The binder covers a patch of β-strands, loops and helix on an HTH hxlR-type domain-containing protein from Pseudomonadota. This surface presents an exposed tryptophan, a pair of glutamates and several basic side chains. The binder is a 113-residue nanobody. All structures are predicted, and the binding outcomes derived from them are computed, not measured.

Target: MPCAADRLLRKLWGQWKTHVIYVLGEQQACRFGVLRRRIAGISPKVLTTRLRELEADGLVWREQENSIPPKVTYGLTKAGRAVHAVLKDIEQIDL

Starting nanobody: EVQLVESGGGVVQPGGSLRLSCVASRIDFILEYVAWYRQTPGNQRDWLATILSSGNPYYADSVKGRFTVSRDNAKNTVYLQMNSLRPEDTALYYCRDLLTGYWGQGTLVTVSS

Computed backbone of the complex, before any changes:
Amino acid sequence: MPCAADRLLRKLWGQWKTHVIYVLGEQQACRFGVLRRRIAGISPKVLTTRLRELEADGLVWREQENSIPPKVTYGLTKAGRAVHAVLKDIEQIDL
Amino acid sequence: EVQLVESGGGVVQPGGSLRLSCVASRIDFILEYVAWYRQTPGNQRDWLATILSSGNPYYADSVKGRFTVSRDNAKNTVYLQMNSLRPEDTALYYCRDLLTGYWGQGTLVTVSS
Repeated sequence: MPCAADRLLRKLWGQWKTHVIYVLGEQQACRFGVLRRRIAGISPKVLTTRLRELEADGLVWREQENSIPPKVTYGLTKAGRAVHAVLKDIEQIDL
Repeated sequence: EVQLVESGGGVVQPGGSLRLSCVASRIDFILEYVAWYRQTPGNQRDWLATILSSGNPYYADSVKGRFTVSRDNAKNTVYLQMNSLRPEDTALYYCRDLLTGYWGQGTLVTVSS
């Protein structure tokens, strides 16, 4: 029977998702272009897909501004901030 | 070069209310994505609420239903309305601009029993 931790880890499945959460935890809120530049090797298509998945799972909020050109900004939700804190703790494990 | 400035802190009785304000030190700096935090001595700053440029808000569970974040774009000001205050809400309250990471210096809220 999957526990709550297993359900959470399944939401983080997929290349680049933890990178996105790390960047948003450190940068607070980011425009799409900033995220792409911070994550070396990610294509715009893959980044868009990962952000949509994170938004659907309630970890990331998204806002498109009605400027010209349109600007899209991303940040962590309450749950996303909690996940970021866990990832920071994992980072401290010395193996 | 840009600092955020919080105001509206003070001393209130339990069950009371306060409204905090957040503005930028320069009039040409537009607040777009702002979050409120609080800090007690010896602890990290705790996230409380975020307001997006659209006005869409997000809240920590600890304050949901008691605190309301709002904005007045004409005044370039973000507010935190705090209701049903409790002694554990006593803290130094900060706003933060999320695109730049700039903080304010904080405004003290004391809820005395």

Residues are numbered sequentially along each chain, not by an antibody scheme. Initially, the binder's CDR1 and CDR2 meet the target strands carrying Trp61, Glu63, Glu65 and Thr73. CDR3 lies against the target loop at Gln28 and Ala29, and the framework reaches the target's helical Lys78 and Arg81. Every substitution is in the binder, and each mutant is compared with the parent, the best design up to that point.

## Mutant 1: position 58

With threonine in place of Tyr58, predicted association with the target deteriorates. This CDR2 tyrosine rests against target Trp61, whereas the mutant cannot be placed reliably. Threonine may be too short to make a useful contact from here.

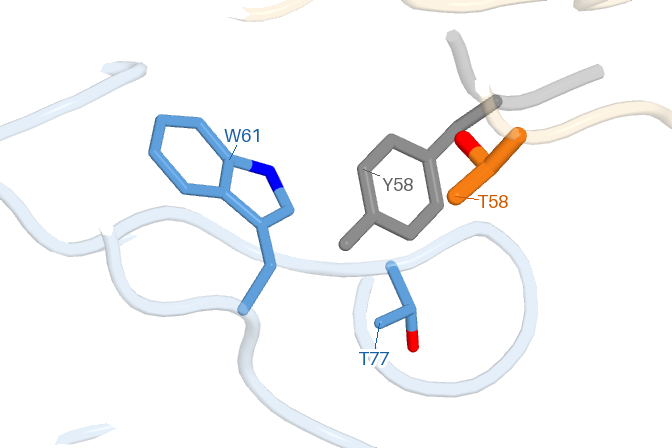
Threonine in place of Tyr58 near target Trp61 and Thr77, with the old side chain gray, the new one orange and target residues blue. Throughout, dashed lines are the polar contacts of just the one model drawn; a bond that most other predictions lack is treated as absent in the text.

## Mutant 2: positions 32, 53, 98 and 99

The binder receives lysine in place of Glu32, arginine in place of Ser53, alanine in place of Leu98 and aspartate in place of Leu99. The predicted outcome is a decline, with no dependable binding mode. In the parent, Glu32 pairs with target Arg31, Ser53 hydrogen-bonds to target Glu63, and the leucines cover target Gln28 and Ala29. The individual effects cannot be separated.

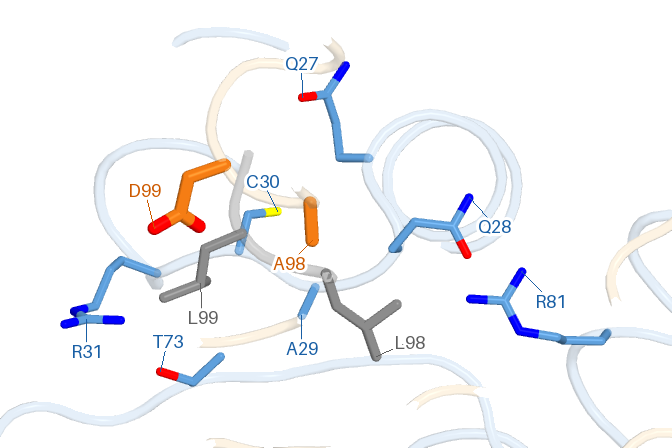
Alanine and aspartate in place of Leu98 and Leu99, near target Gln28 and Ala29.

## Mutant 3: position 58

With glutamate in place of Tyr58, the complex shows greatly improved predicted binding. The side chain leaves target Trp61, lies against target Thr77 and Lys78, and hydrogen-bonds to the Lys78 backbone. Binder Asp61 no longer packs against that lysine. A carboxylate plausibly suits this spot, where a helix begins and offers backbone amides in basic surroundings. This mutant becomes the parent.

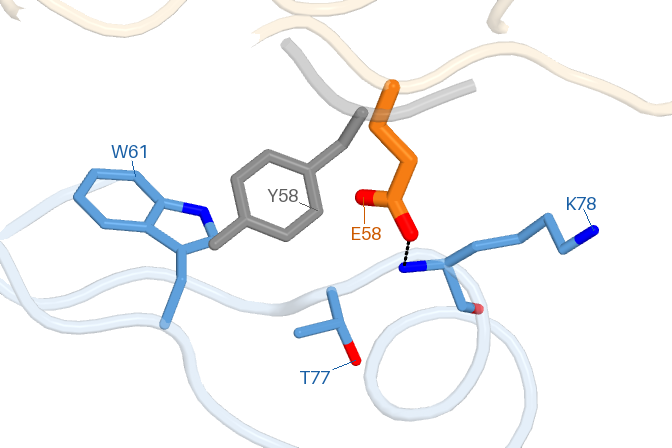
Glutamate in place of Tyr58, with target Trp61, Thr77 and Lys78.

## Mutant 4: positions 56, 59, 96 and 98

In the mutant with aspartate in place of Asn56, serine in place of Tyr59, serine in place of Arg96 and phenylalanine in place of Leu98, the predicted interaction is much weakened. Its orientation is uncertain. Asn56 and Tyr59 only graze the target, while Arg96 and Leu98 pack against target Gln28, so disruption of CDR3 is one possible cause.

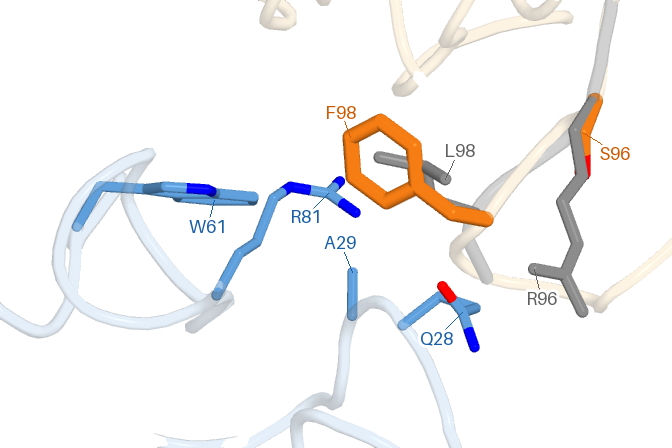
Phenylalanine in place of Leu98 and serine in place of Arg96, overlaid on the parent's pose near target Gln28 and Ala29.

## Mutant 5: position 52

Methionine in place of Leu52 gives a binder predicted to be on par with the parent. Both flexible, nonpolar side chains lie against target Trp61 and Glu63, which probably explains the tolerance. Binder Asp61 regains its packing with target Lys78, without evident benefit. Leucine is retained.

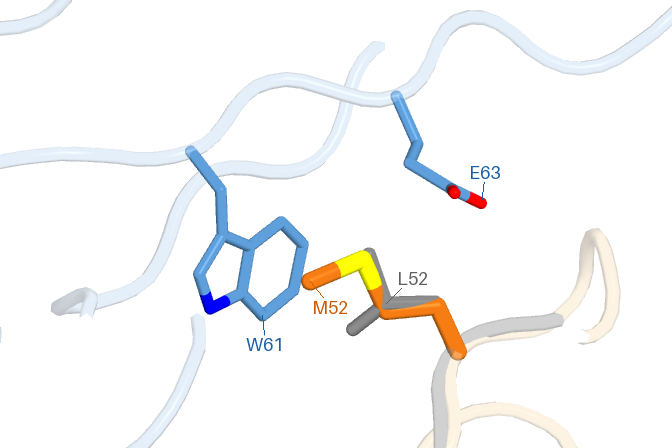
Methionine in place of Leu52, beside target Trp61 and Glu63.

## Mutant 6: position 96

With histidine in place of Arg96, modelled association deteriorates. Either CDR3 residue packs against target Gln28, so the contacts do not explain the difference. Arginine's length or charge may matter, and it stays.

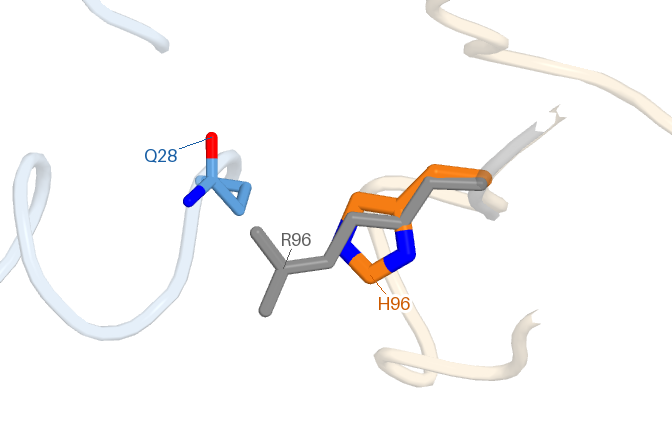
Histidine in place of Arg96, beside target Gln28.

## Mutant 7: position 54

The substitution is glutamate in place of Ser54, and the predicted outcome is a steep decline. The CDR2 serine hydrogen-bonds to target Glu63 through both backbone and side chain; the mutant has no reliable docked position. Replacing a small donor with a larger acid probably crowds and repels that glutamate.

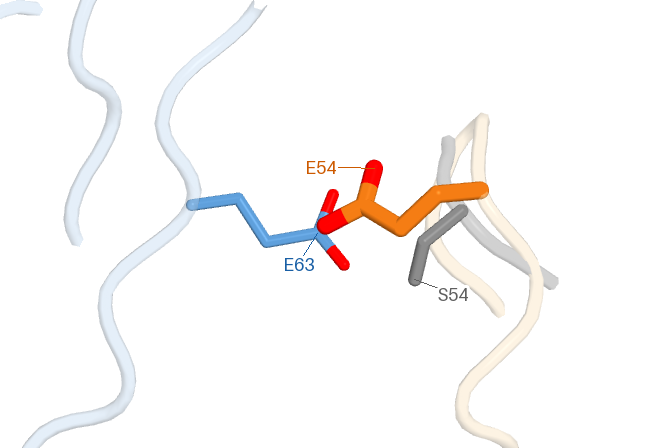
Glutamate in place of Ser54, overlaid on the parent's pose at target Glu63.

## Mutant 8: positions 32, 50, 53 and 54

With tyrosine in place of Glu32, glutamate in place of Thr50 and histidine in place of both Ser53 and Ser54, the complex shows severely impaired predicted binding. No clear arrangement emerges. The substitutions remove the partner of target Arg31 and both hydroxyls that engage target Glu63. Losing Ser54 may contribute, since its replacement alone is costly in mutant 7.

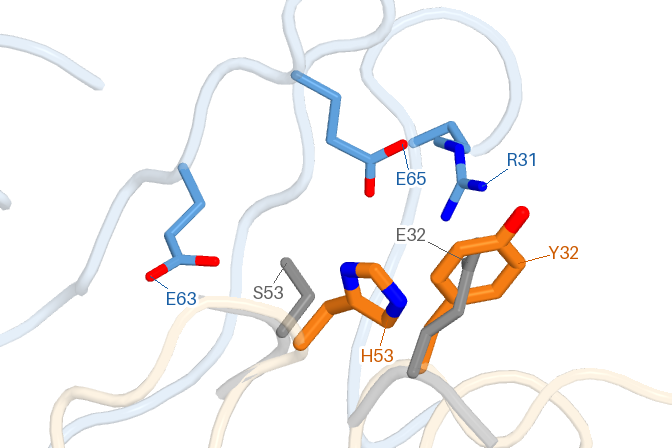
Tyrosine in place of Glu32 and histidine in place of Ser53, overlaid on the parent's pose near target Arg31, Glu63 and Glu65.

## Mutant 9: positions 29, 32, 33 and 58

In the mutant with glutamate in place of Phe29, leucine in place of Glu32, phenylalanine in place of Tyr33 and tyrosine in place of Glu58, the computed interaction is greatly weakened. The complex is poorly defined. Phenylalanine lacks the hydroxyl that Tyr33 offers target Glu65, and restoring Tyr58 reverses a favorable substitution. Phe29 has no steady target contact but might support CDR1.

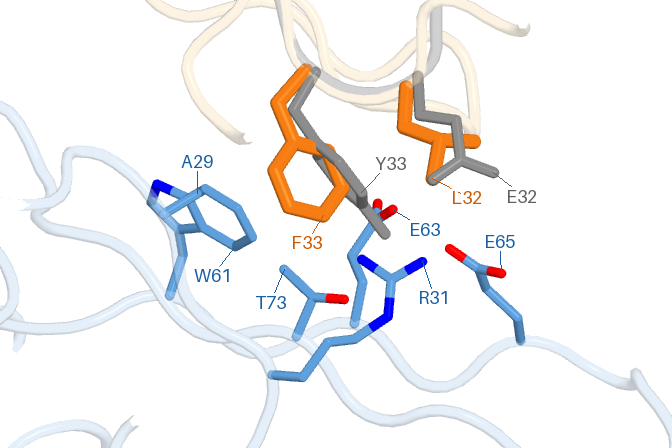
Phenylalanine in place of Tyr33 and leucine in place of Glu32, overlaid on the parent's pose near target Arg31, Trp61 and Glu65.

## Mutant 10: positions 32, 53, 54 and 98

Tyrosine in place of Glu32, leucine in place of Ser53, arginine in place of Ser54 and serine in place of Leu98 give a binder predicted to be far poorer than the parent. Its placement is unresolved. Contacts with target Arg31, Glu63 and Gln28 are all at stake, and a positive charge at position 54 does not rescue this combination.

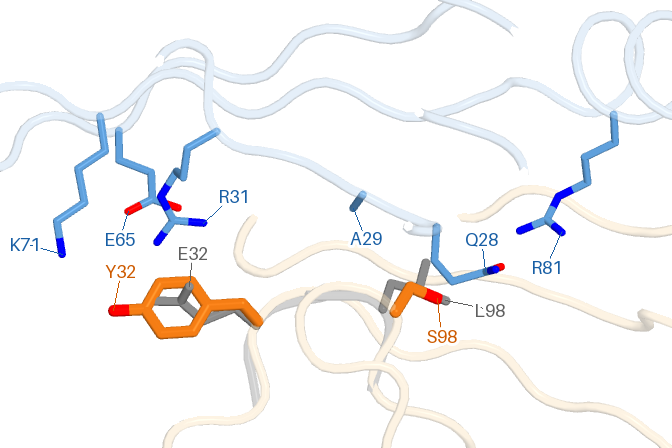
Serine in place of Leu98 and tyrosine in place of Glu32, overlaid on the parent's pose near target Gln28, Ala29 and Arg31.

## Mutant 11: position 52

With tyrosine in place of Leu52, predicted association deteriorates sharply, and no credible pose remains. The space against target Trp61 and Glu63 accepts leucine or methionine but may be too confined for a rigid ring.

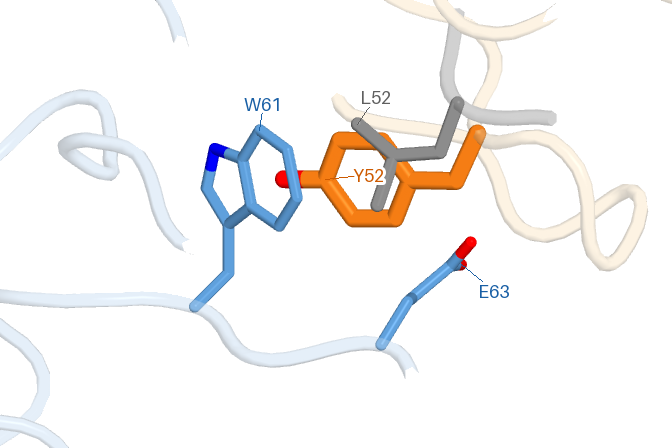
Tyrosine in place of Leu52, with target Trp61 and Glu63.

## Mutant 12: position 52

The binder receives phenylalanine in place of Leu52, and the computed outcome is a large decline. Again the chains cannot be docked with confidence. Because phenylalanine has no hydroxyl, the ring itself is the likely obstacle beside target Trp61.

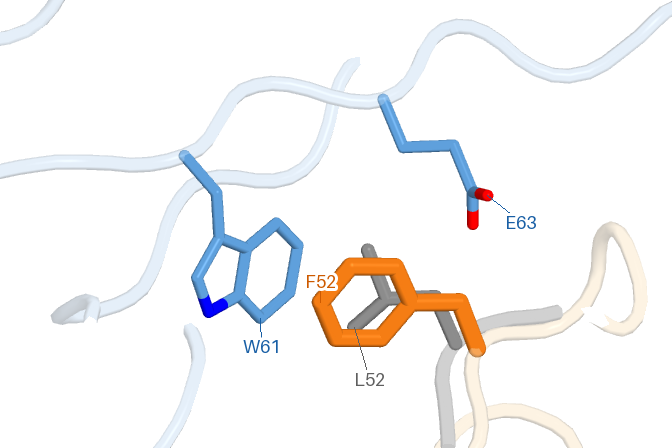
Phenylalanine in place of Leu52, with target Trp61 and Glu63.

## Mutant 13: position 33

With histidine in place of Tyr33, the complex shows impaired predicted binding. The smaller CDR1 ring still contacts target Trp61, Glu63 and Thr73, but the hydrogen bond to target Glu65 disappears, as does that between the binder's Ser54 backbone and Glu63. Binder Glu58 gains a salt bridge to target Arg81, and binder Leu99 reaches Thr73, apparently without compensating.

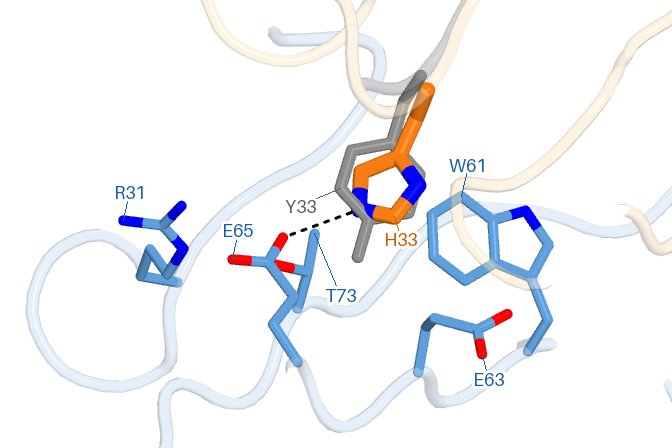
Histidine in place of Tyr33, among target Trp61, Glu63, Glu65 and Thr73.

## Mutant 14: positions 33, 53, 59 and 99

In the mutant with proline in place of both Tyr33 and Ser53 and tryptophan in place of both Tyr59 and Leu99, the modelled interaction is much weakened. No convincing complex forms. Proline removes the ring covering target Trp61 and cannot donate a backbone hydrogen bond to target Glu63, while tryptophan adds bulk near target Ala29. Any of these could contribute.

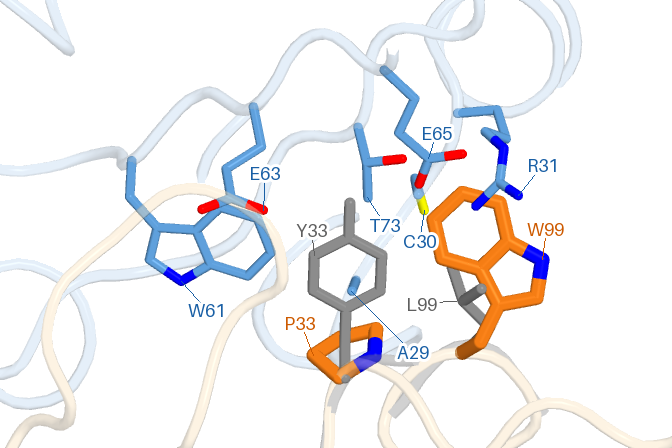
Tryptophan in place of Leu99 and proline in place of Tyr33, overlaid on the parent's pose near target Ala29, Trp61 and Glu63.

## Mutant 15: position 50

Histidine in place of Thr50 gives a binder predicted to be better than the parent. The CDR2 threonine only brushes target Arg81, whereas histidine also comes near target Trp61 and Leu76. It may fill a gap, although such light contacts explain the gain only in part. Histidine is carried forward.

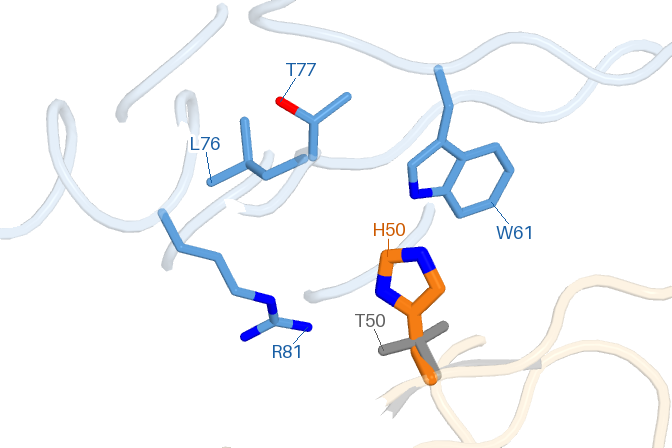
Histidine in place of Thr50, near target Trp61, Leu76 and Arg81.

## Mutant 16: positions 32, 34, 53 and 56

With lysine in place of Glu32, isoleucine in place of Val34, isoleucine in place of Ser53 and arginine in place of Asn56, predicted association improves. Glu32 pairs with target Arg31 but sits near the like-charged target Glu65; lysine instead bridges to Glu65, while lying close to the target's positive Arg31 and Lys71. Binder Arg56 forms a salt bridge with target Glu63. Ile53 trades hydrogen bonds to Glu63 for packing against Glu65, and position 34 still makes no steady contact.

Better charge matching with the two glutamates is a plausible explanation, though no substitution is isolated. All four enter the parent.

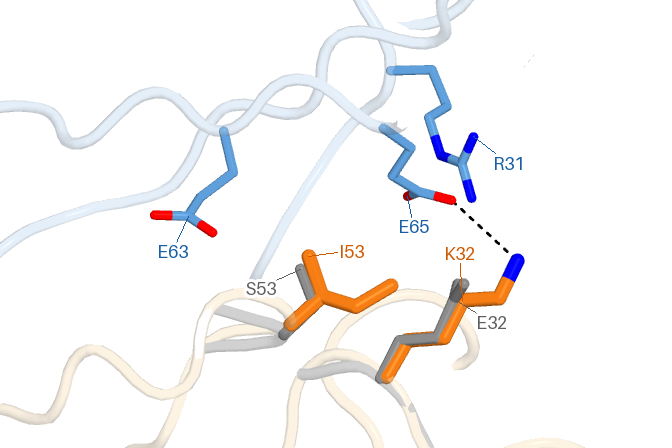
Lysine in place of Glu32 and isoleucine in place of Ser53, with target Arg31, Glu63 and Glu65.

## Mutant 17: position 99

The substitution is asparagine in place of Leu99, and the predicted outcome is a decline. Packing against target Ala29 gives way to a hydrogen bond with its backbone, and binder Arg96 loses a hydrogen bond to target Gln28. Nonpolar cover seems more valuable here than the new polar contact.

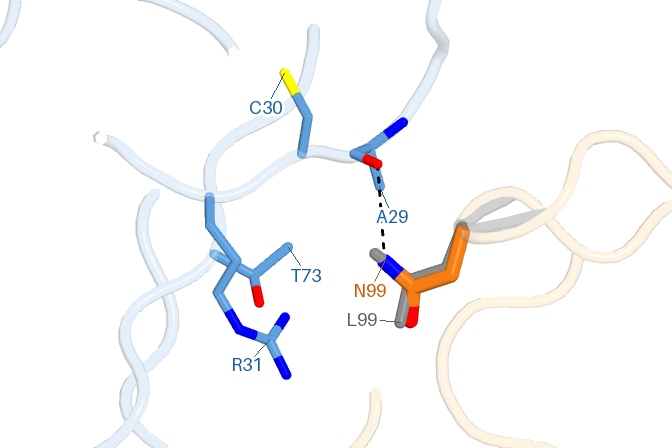
Asparagine in place of Leu99, near target Ala29 and Thr73.

## Mutant 18: positions 32, 33, 56 and 98

With tyrosine in place of Lys32, leucine in place of Tyr33, aspartate in place of Arg56 and isoleucine in place of Leu98, the complex shows greatly impaired predicted binding. Its geometry is indeterminate. The set removes the salt-bridge partners of target Glu63 and Glu65, puts an acid near Glu63 and discards the Tyr33 ring, so several losses probably combine.

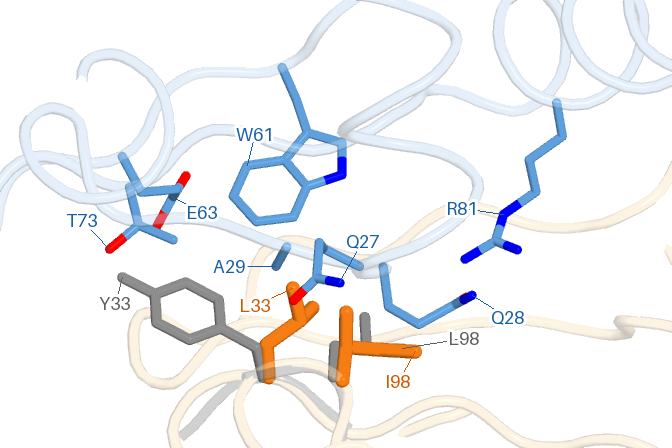
Leucine in place of Tyr33 and isoleucine in place of Leu98, overlaid on the parent's pose near target Gln28, Trp61 and Glu63.

## Mutant 19: position 53

In the mutant with histidine in place of Ile53, the predicted interaction is preserved. Histidine also lies against target Glu65, and its backbone hydrogen-bonds to target Glu63, while binder Tyr37 loses a hydrogen bond to target Arg81. These changes may offset each other. Isoleucine is retained.

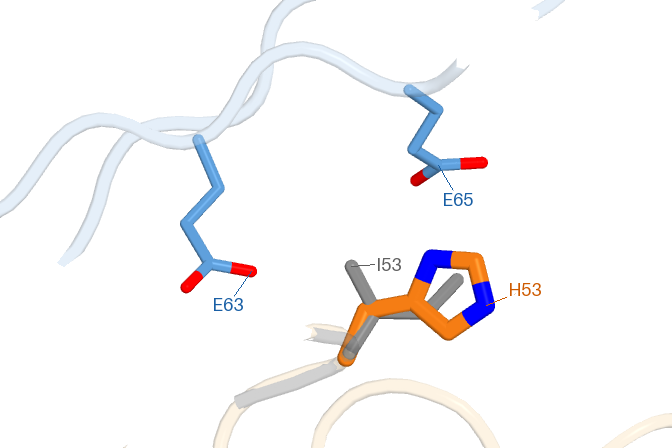
Histidine in place of Ile53, beside target Glu63 and Glu65.

## The resulting design

The best design is mutant 16, which differs from the start by Lys32, Ile34, His50, Ile53, Arg56 and Glu58. It has a confidently modelled interface and is predicted to bind far better than the starting nanobody.

Final sequence: EVQLVESGGGVVQPGGSLRLSCVASRIDFILKYIAWYRQTPGNQRDWLAHILISGRPEYADSVKGRFTVSRDNAKNTVYLQMNSLRPEDTALYYCRDLLTGYWGQGTLVTVSS

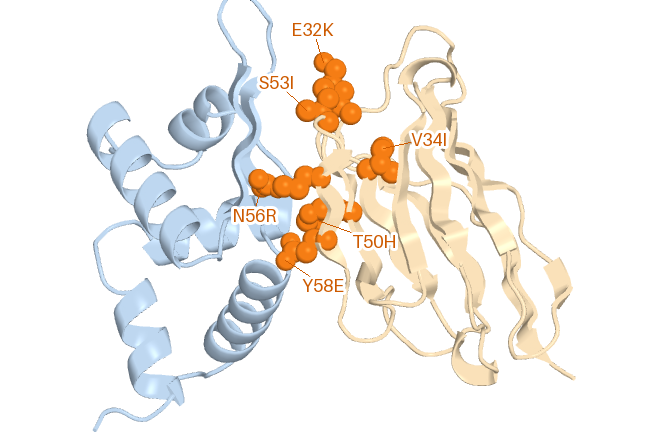
The final complex, with the target pale blue, the binder pale orange and side chains that differ from the start as orange spheres.

## What the predictions favor

On the target strands, the predictions favor tyrosine at binder position 33, covering Trp61 and hydrogen-bonding to Glu65, and leucine or methionine at 52. Target Glu63 is well served by a small donor, binder Ser54. Basic residues at 32 and 56 complement the glutamates, although their benefit is seen only in combination. Position 53 accepts isoleucine or histidine.

At the target helix, glutamate at binder position 58, bonded to the Lys78 backbone, gives the largest predicted gain, and histidine at 50 adds to it. Framework Tyr37, Trp47 and Asp61 also contact this helix but remain untested. At the target's Gln28 and Ala29, the favored CDR3 keeps Arg96 and a nonpolar Leu99, alongside Leu98, which is never varied alone.

The predictions argue against aromatic rings at binder position 52, glutamate at 54, threonine at 58, histidine at 33 or 96, and asparagine at 99.